The target was the DUF1795 domain-containing protein from Natronosporangium hydrolyticum.

Target sequence: MTAGRGVTQYEHPSAAFMLSLPEQWERIEDIEGVALVAVEPPRGPWFRANVVVTIGQIEPGAPVTDWQDETLELLRQTLQEFVLIDVADGELAGAPARRTLAHHTIEDEEAVNAVVIEQWAVVAGGLGFTLTASVAALEYADYADLFYRVAAGFRPDPEFVP

Starting minibinder sequence: MLKIIEYFKSDEELEKALKFVSKNVKMEEVKKLLKKAIKILENENPTEEQEKEVEEILKEVIKIIGAFLFIHLAQNLPAR

In silico complex, binder last:
């Protein structure tokens, strides 16, 4: 429903970045080095789509591809059955960015579940950001437009000093 | 690290989170990392660089485990 009407501007309390998020999603901020976890409301037993933002320090001037390589290696090391589907160049709010689409699995008490992640690696100043959207693989087509809008609203503050 | 644990309101909820982590963490990768750190610490006089390498390995292990705690937390966060 209404991804086109349900997104609002979210400004992180640190002022390090903004993005578009559905108003009804739950948010957790600044836990254990993760700047934001935003998650859709429960829908019965189904995997809840979510967006996670992390911020890391990088060498100033390092290319976004270096940051992407670092974040991809962490995903590959961490996630079960990790399969890279696509990578693409781009910009978010004029900052260099690289988009990654990938598939992995998670196991809960009952079953192994397929999940698609869509991650944007972004560099601005001496910071690397990752914006990682996750959704059940069967539902990705239904959420792809929403994730695009979330990312399109992403705006780092390149002068933010941690 | 311990802050995320505070989001689990009971021992039963924490147990479920830890079971989720145990099912999803790549244990052989964690073991490889830990064995690498142990081998460095077996040196009688590790250098500053070696000590920093151990710290980075441990941070990496914590990130791996934490990723699954966050996935579980996101899936179980109550609605407002």
């Amino acid at each position: 429903m209404t991804a086109g009407r349900g997104v609002t501007q979210y400004e992180h309390p640190s002022a390090a970045f903004m993005l578009s998020l559905p108003e009804q999603w739950e948010r957790i901020e600044d836990i254990e080095g993760v700047a934001l976890v935003a998650v859709e409301p429960p829908r019965g037993p189904w995997f809840r789509a979510n967006v996670v933002v992390t911020i890391g320090q990088i060498e100033p001037g390092a290319p976004v591809t270096d940051w992407q390589d670092e974040t991809l290696e962490l995903l590959r090391q961490t996630l079960q059955e990790f399969v890279l589907i696509d990578v693409a160049d781009g910009e978010l709010a004029g900052a260099p960015a690289r988009r990654t689409l990938a598939h992995h699995t998670i196991e809960d008490e009952e079953a192994v579940n397929a999940v698609v992640i869509e991650q944007w690696a972004v560099v601005a100043g001496g910071l690397g950001f990752t914006l990682t959207a996750s959704v059940a693989a069967l539902e990705y087509a239904d959420y792809a437009d929403l994730f695009y809008r979330v990312a399109a609203g992403f705006r780092p503050d390149p002068e933010f000093v941690p | 690290m311990l802050k995320i644990i505070e989001y689990f309101k009971s021992d039963e909820e924490l147990e479920k989170a830890l079971k989720f982590v145990s099912k999803n963490v790549k244990m052989e990768e964690v073991k490889k990392l830990l064995k690498k750190a142990i081998k460095i610490l077996e040196n009688e006089n590790p250098t500053e660089e070696q000590e920093k390498e151990v710290e980075e390995i441990l941070k990496e292990v914590i990130k791996i485990i934490g990723a699954f705690l966050f996935i579980h937390l996101a899936q179980n966060l109550p609605a407002r």

All structures and binding effects described here were computed predictions, not measurements.

In step 1, the binder mutation F70Y lowered predicted binding. F70, on helix 4, had rested against the target's I31, V34 and V37. Tyrosine kept those contacts and added hydrogen bonds to the backbone of target I31 and E32. The new bonds may not have repaid the cost of stripping water from a hydroxyl beside such a nonpolar patch. F70 was retained.

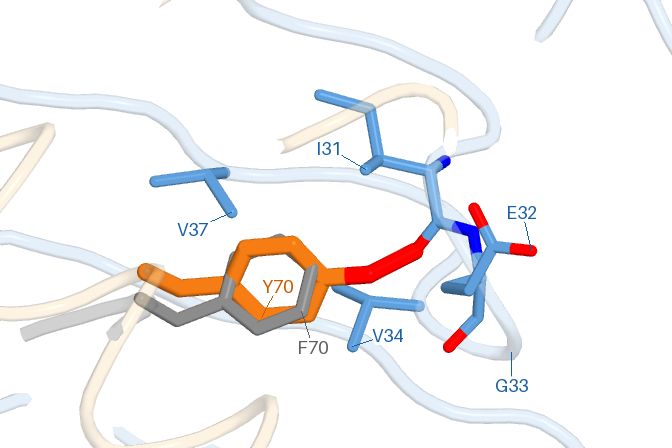
F70Y beside target I31, E32, V34 and V37, with the old side chain in gray, the new one in orange and target residues in blue. These views use one predicted model apiece and draw its polar contacts as dashes; some don't hold up in repeat predictions, and the text doesn't count them.

Engineered into the starting design in step 2, N24Y+K26H+R80H greatly loosened modelled binding. On helix 1, Y24 still touched target I106 but lost the asparagine's hydrogen bonds with target Q80 and E107. In the following loop, K26 had donated hydrogen bonds to the backbone of target R76 and L79, whereas H26 offered only a main-chain bond to target T78. At the binder's C-terminus, H80 gave up the arginine's salt bridge with target E26. Any of these polar losses could have contributed, and the set was dropped.

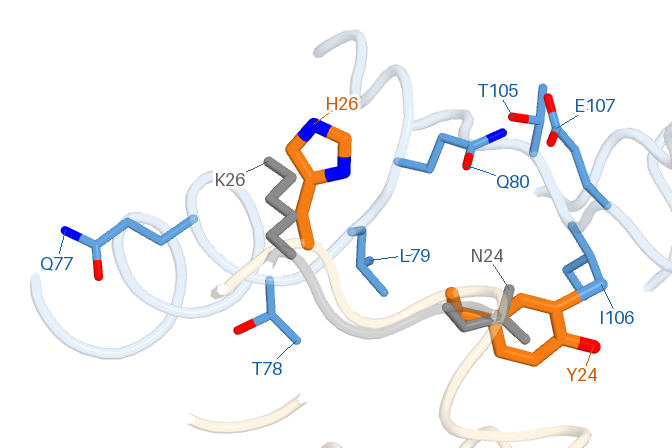
N24Y and K26H, with target residues Q77 to Q80 and T105 to E107.

Step 3 was E60M, and the predicted call was worse. E60, on helix 3, only grazed target Q77, and methionine did little more than brush target L74 and Q77. Contacts this faint did not explain the decline. The starting design remained the best so far.

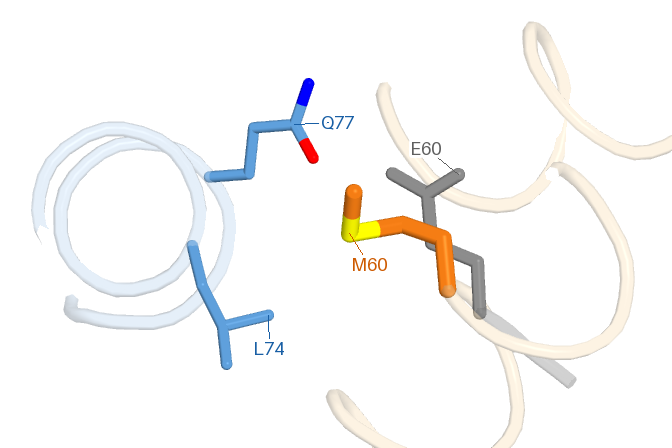
E60M near target L74 and Q77.

In step 4, L2N+F70L+Q75R sharply lowered expected binding. The variant could not be placed on the target with confidence, so its contacts were unknown. Beforehand, L2 in the N-terminal loop had hardly reached target E32, F70 had covered the nonpolar patch around target V34, and Q75 on helix 4 had lain against target F47 and R48, hydrogen-bonding to the latter. The helix 4 mutations had more contact to lose, but none of the three was tested alone, and none was kept.

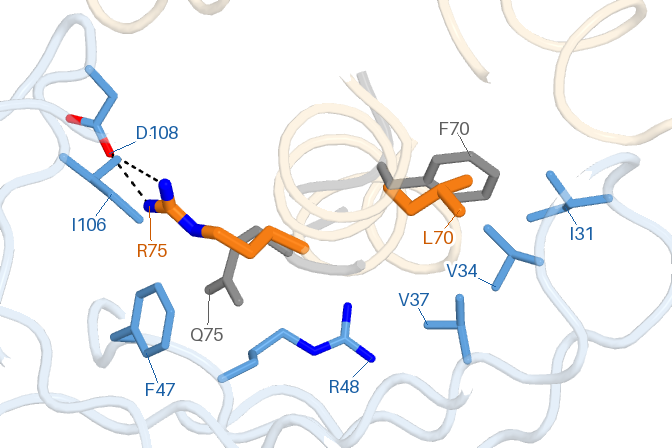
F70L and Q75R, with target I31, V34, V37, F47 and R48.

Introduced into the starting design in step 5, the A74V mutation tightened predicted binding. Alanine at this helix 4 position had reached only target V39, while valine also met target V37 and N50. The larger, branched side chain probably filled spare room over the target's strands. Elsewhere, binder F70 exchanged contact with target I31 for V52, binder K26 reached target Q77, and the backbone of binder V25 bonded to target Q80. The A74V variant became the best design so far.

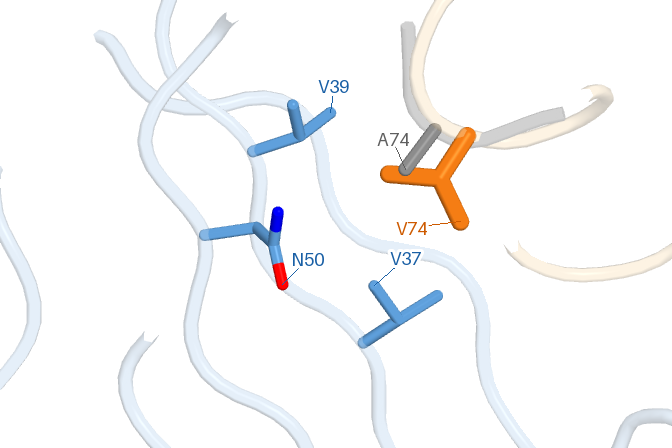
A74V beside target V37, V39 and N50.

For step 6, V25T+K26S, the computed call was no real difference. In the loop after helix 1, T25 lost the backbone bond to target Q80. S26 no longer reached target R76, but kept a hydrogen bond to the backbone of target L79 and made a main-chain bond with target T78. The binder shifted, bringing its I4, M27 and I65 against target I31, Q77 and T78, respectively, while its K23 and N24 lost hydrogen bonds. Gains and losses seemed to cancel, and the pair was not carried forward.

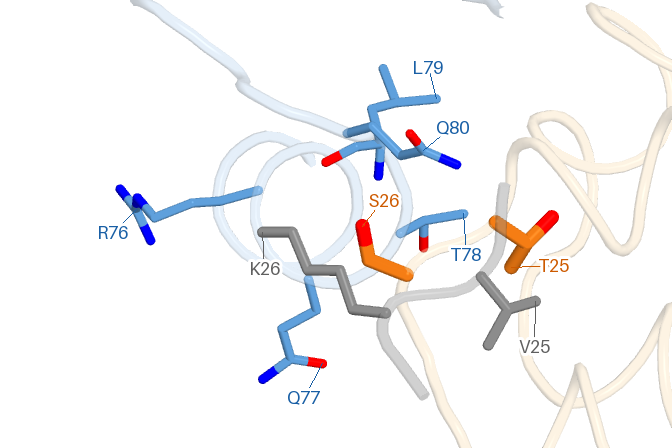
V25T+K26S alongside target residues R76 to Q80.

In step 7, K26P+E60L+V74Q lowered predicted binding by a wide margin, leaving no reliable model of the complex. Proline removed the loop lysine that had bonded to the backbone of target R76 and L79, leucine replaced the peripheral glutamate on helix 3, and glutamine put a polar amide where valine had met target V37 and V39. The changes at binder positions 26 and 74 were both plausible causes, though their effects could not be separated. All three were discarded.

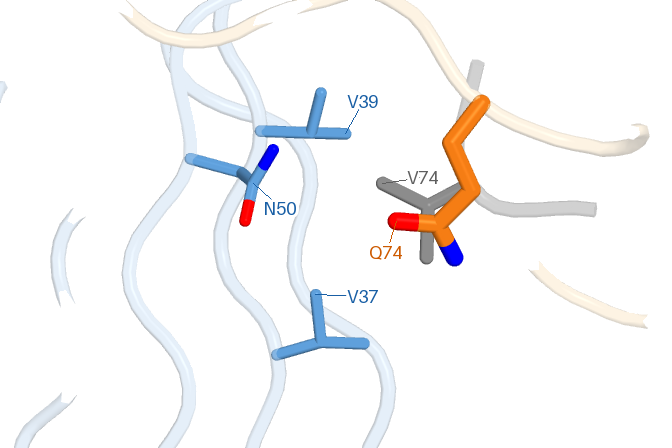
V74Q laid onto the earlier design's pose, with target V37, V39 and N50.

Built into the best design so far in step 8, K23T+N24H+A79I substantially loosened modelled binding. On helix 1, T23 lost the lysine's contact with target E107 and its hydrogen bond to the backbone of target D108. H24 preserved the interactions with target I106 and the E107 backbone, while the main-chain bond to target Q80 passed from binder position 24 to 23. In the tail, I79 touched target P42 just as alanine had. The pose also moved, and binder K3 and I4 lost their backbone bonds to target E32. The harm may thus have spread beyond the mutated sites, and the set was dropped.

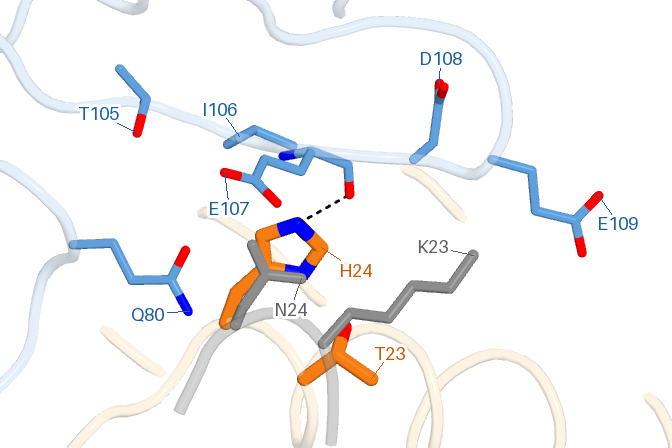
K23T and N24H, with target Q80 and T105 to E109.

Step 9 tried E60K+Q75L, and the prediction came out worse. K60 gained a hydrogen bond to target Q77. L75 kept its contact with target F47 and its own backbone bond to target R48, but lost both the packing against R48 and the side-chain bond to that residue's backbone. This suggested a role for the glutamine's amide, although replacing E60 had already been costly by itself in step 3. Neither mutation was kept.

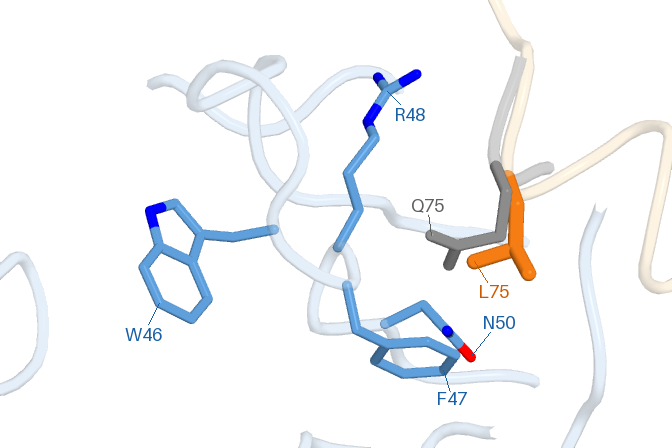
Q75L beside target W46, F47, R48 and N50.

In step 10, V25Q+A79W steeply lowered computed binding, and no trustworthy pose emerged. Both positions lay in binder loops, where the V25 backbone had bonded to target Q80 and A79 had sat against target P42. Tryptophan may have been too bulky there, or glutamine may have disturbed its loop, but there were no new contacts to check either idea against. The A74V design stayed in place.

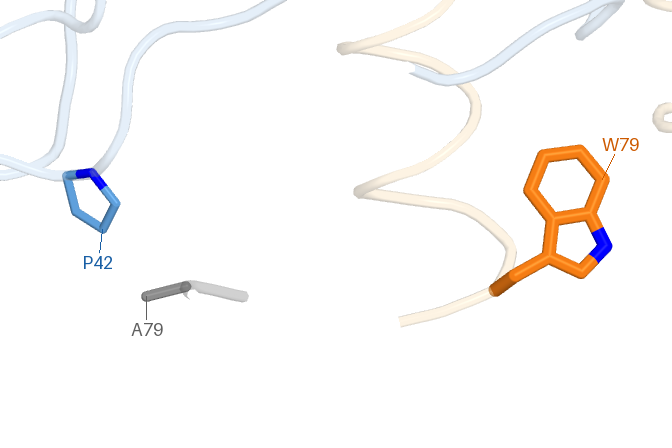
A79W laid onto the earlier design's pose, with target P42.

Added to the best design so far in step 11, the A67P mutation greatly loosened predicted binding. A67, early in helix 4, had made no lasting contact with the target. Proline touched target T78, but binder K23 lost its hydrogen bond to target D108, and binder N24 and V25 lost theirs to target Q80. Proline restricts the backbone, and with these neighbours it may have altered how the binder sat. The variant was set aside.

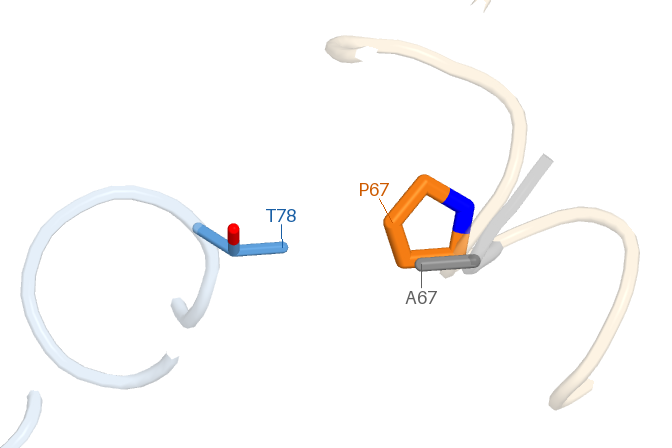
A67P beside target T78.

For step 12, A67P+F68L+V74W, the predicted call was better. With all three mutations on helix 4, the binder settled into a shifted pose. P67 now lay against target T54, and L68 met target L74, L75 and T78, where phenylalanine had met T78 and L79. W74 kept target V37 and V39, exchanged N50 for I28, and bonded through its backbone to target R48. Binder L2 and K3 gained contacts along target E29 to E32, although binder K23 and N24 again lost hydrogen bonds.

Since A67P alone had done badly in the same background, F68L, V74W or both must have made the difference, perhaps by seating the helix where the proline fitted. This variant became the best design so far.

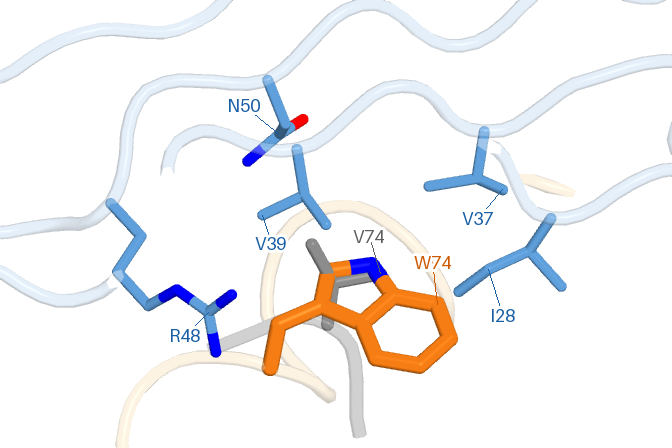
V74W with target I28, V37, V39, R48 and N50.

In step 13, Y7K sharply lowered expected binding. Y7, in the N-terminal loop, had hydrogen-bonded to target E26 and rested on both E26 and I28. Lysine formed a salt bridge with target E26 and still touched I28, yet binder L2 and K3 lost contacts with target E29, I31 and E32. The flat aromatic ring probably helped hold this loop against the target in a way that a flexible, charged chain could not. Y7 was retained.

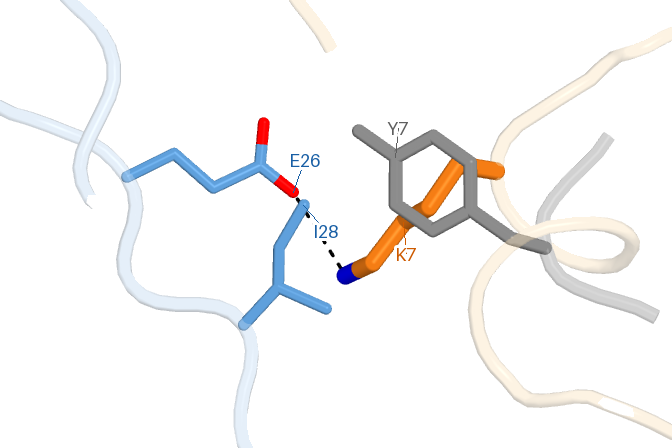
Y7K beside target E26 and I28.

Engineered into the best design so far in step 14, L2I+H72F tightened modelled binding. L2 had simply leaned on target E32, whereas I2 lay against target I31 and formed main-chain hydrogen bonds with target D30 and E32, much as neighbouring strands do. Binder M1 and I4 gained contacts along that stretch as binder K3 lost its own. On helix 4, H72 had touched target I106, while the more hydrophobic F72 met target L79 and H104. The backbone pairing, the new aromatic packing or both could have produced the gain, and both mutations were carried forward.

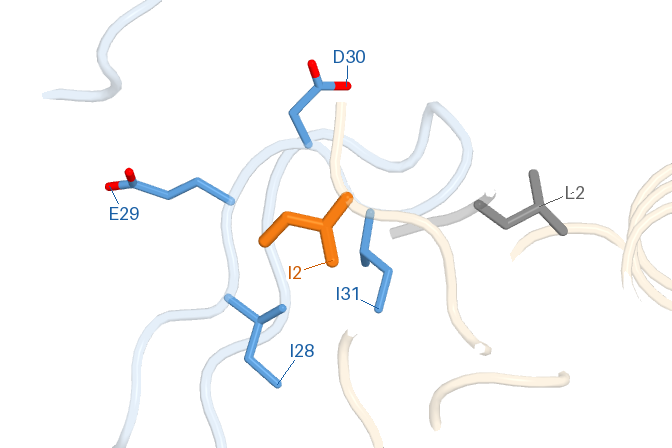
L2I with the old binder laid onto the new pose, alongside target I28, E29, D30 and I31.

Step 15 was I2R, and the computed call was essentially no difference. Arginine kept the main-chain bonds with target D30 and E32 and the contact with target I31, while binder M1 lost touch with target D30. Such similar results from such different side chains suggested that this position worked largely through its backbone. I2 was kept.

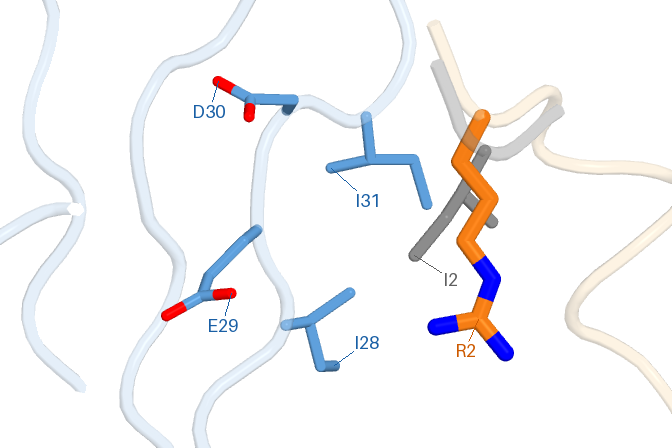
I2R alongside target I28, E29, D30 and I31.

The best design overall came from step 14 and carried L2I+A67P+F68L+H72F+A74W relative to the start. It was predicted to bind far better than the starting design, and its interface was modelled with confidence.

Final minibinder sequence: MIKIIEYFKSDEELEKALKFVSKNVKMEEVKKLLKKAIKILENENPTEEQEKEVEEILKEVIKIIGPLLFIFLWQNLPAR

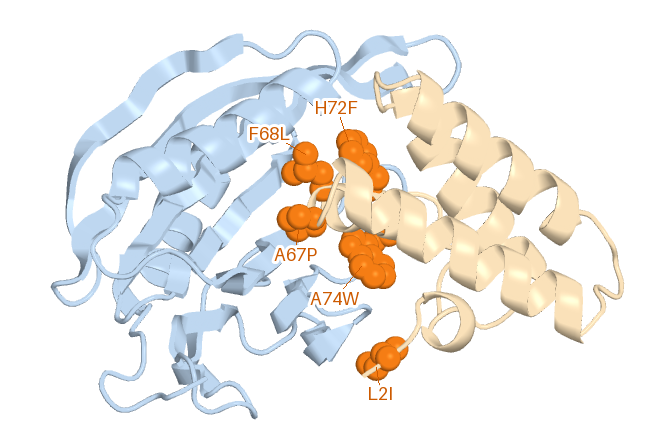
The whole final complex, with the target in pale blue, the binder in pale orange and the side chains that differ from the start as orange spheres.

The predictions favored a binder that laid a largely hydrophobic helix 4 across the target's strands and the adjoining helix. Binder position 74 did best with a nonpolar side chain larger than alanine over target V37 and V39: valine helped by itself, and tryptophan, which also reached target I28, was part of a further gain. Position 70 preferred phenylalanine to tyrosine against target I31, V34 and V37. Binder L68 and F72 covered the area around target L74, L75, T78 and L79, though, like P67, they were favored only in combination.

Around that core, the favored design paired the backbone of binder position 2 with target D30 and E32, with either isoleucine or arginine there, and held the aromatic Y7 on target E26 and I28. It also kept polar side chains able to reach the target's backbone at binder N24, K26 and Q75, although these were only changed alongside other residues and serine was tolerated at 26.

The predictions argued against tyrosine at binder position 70, lysine at 7, methionine at 60, and proline at 67 without the accompanying helix 4 mutations. Less certainly, they disfavored glutamine at 74 and replacements for N24, Q75 or A79. An added hydrogen bond or salt bridge was not enough in itself to raise predicted binding.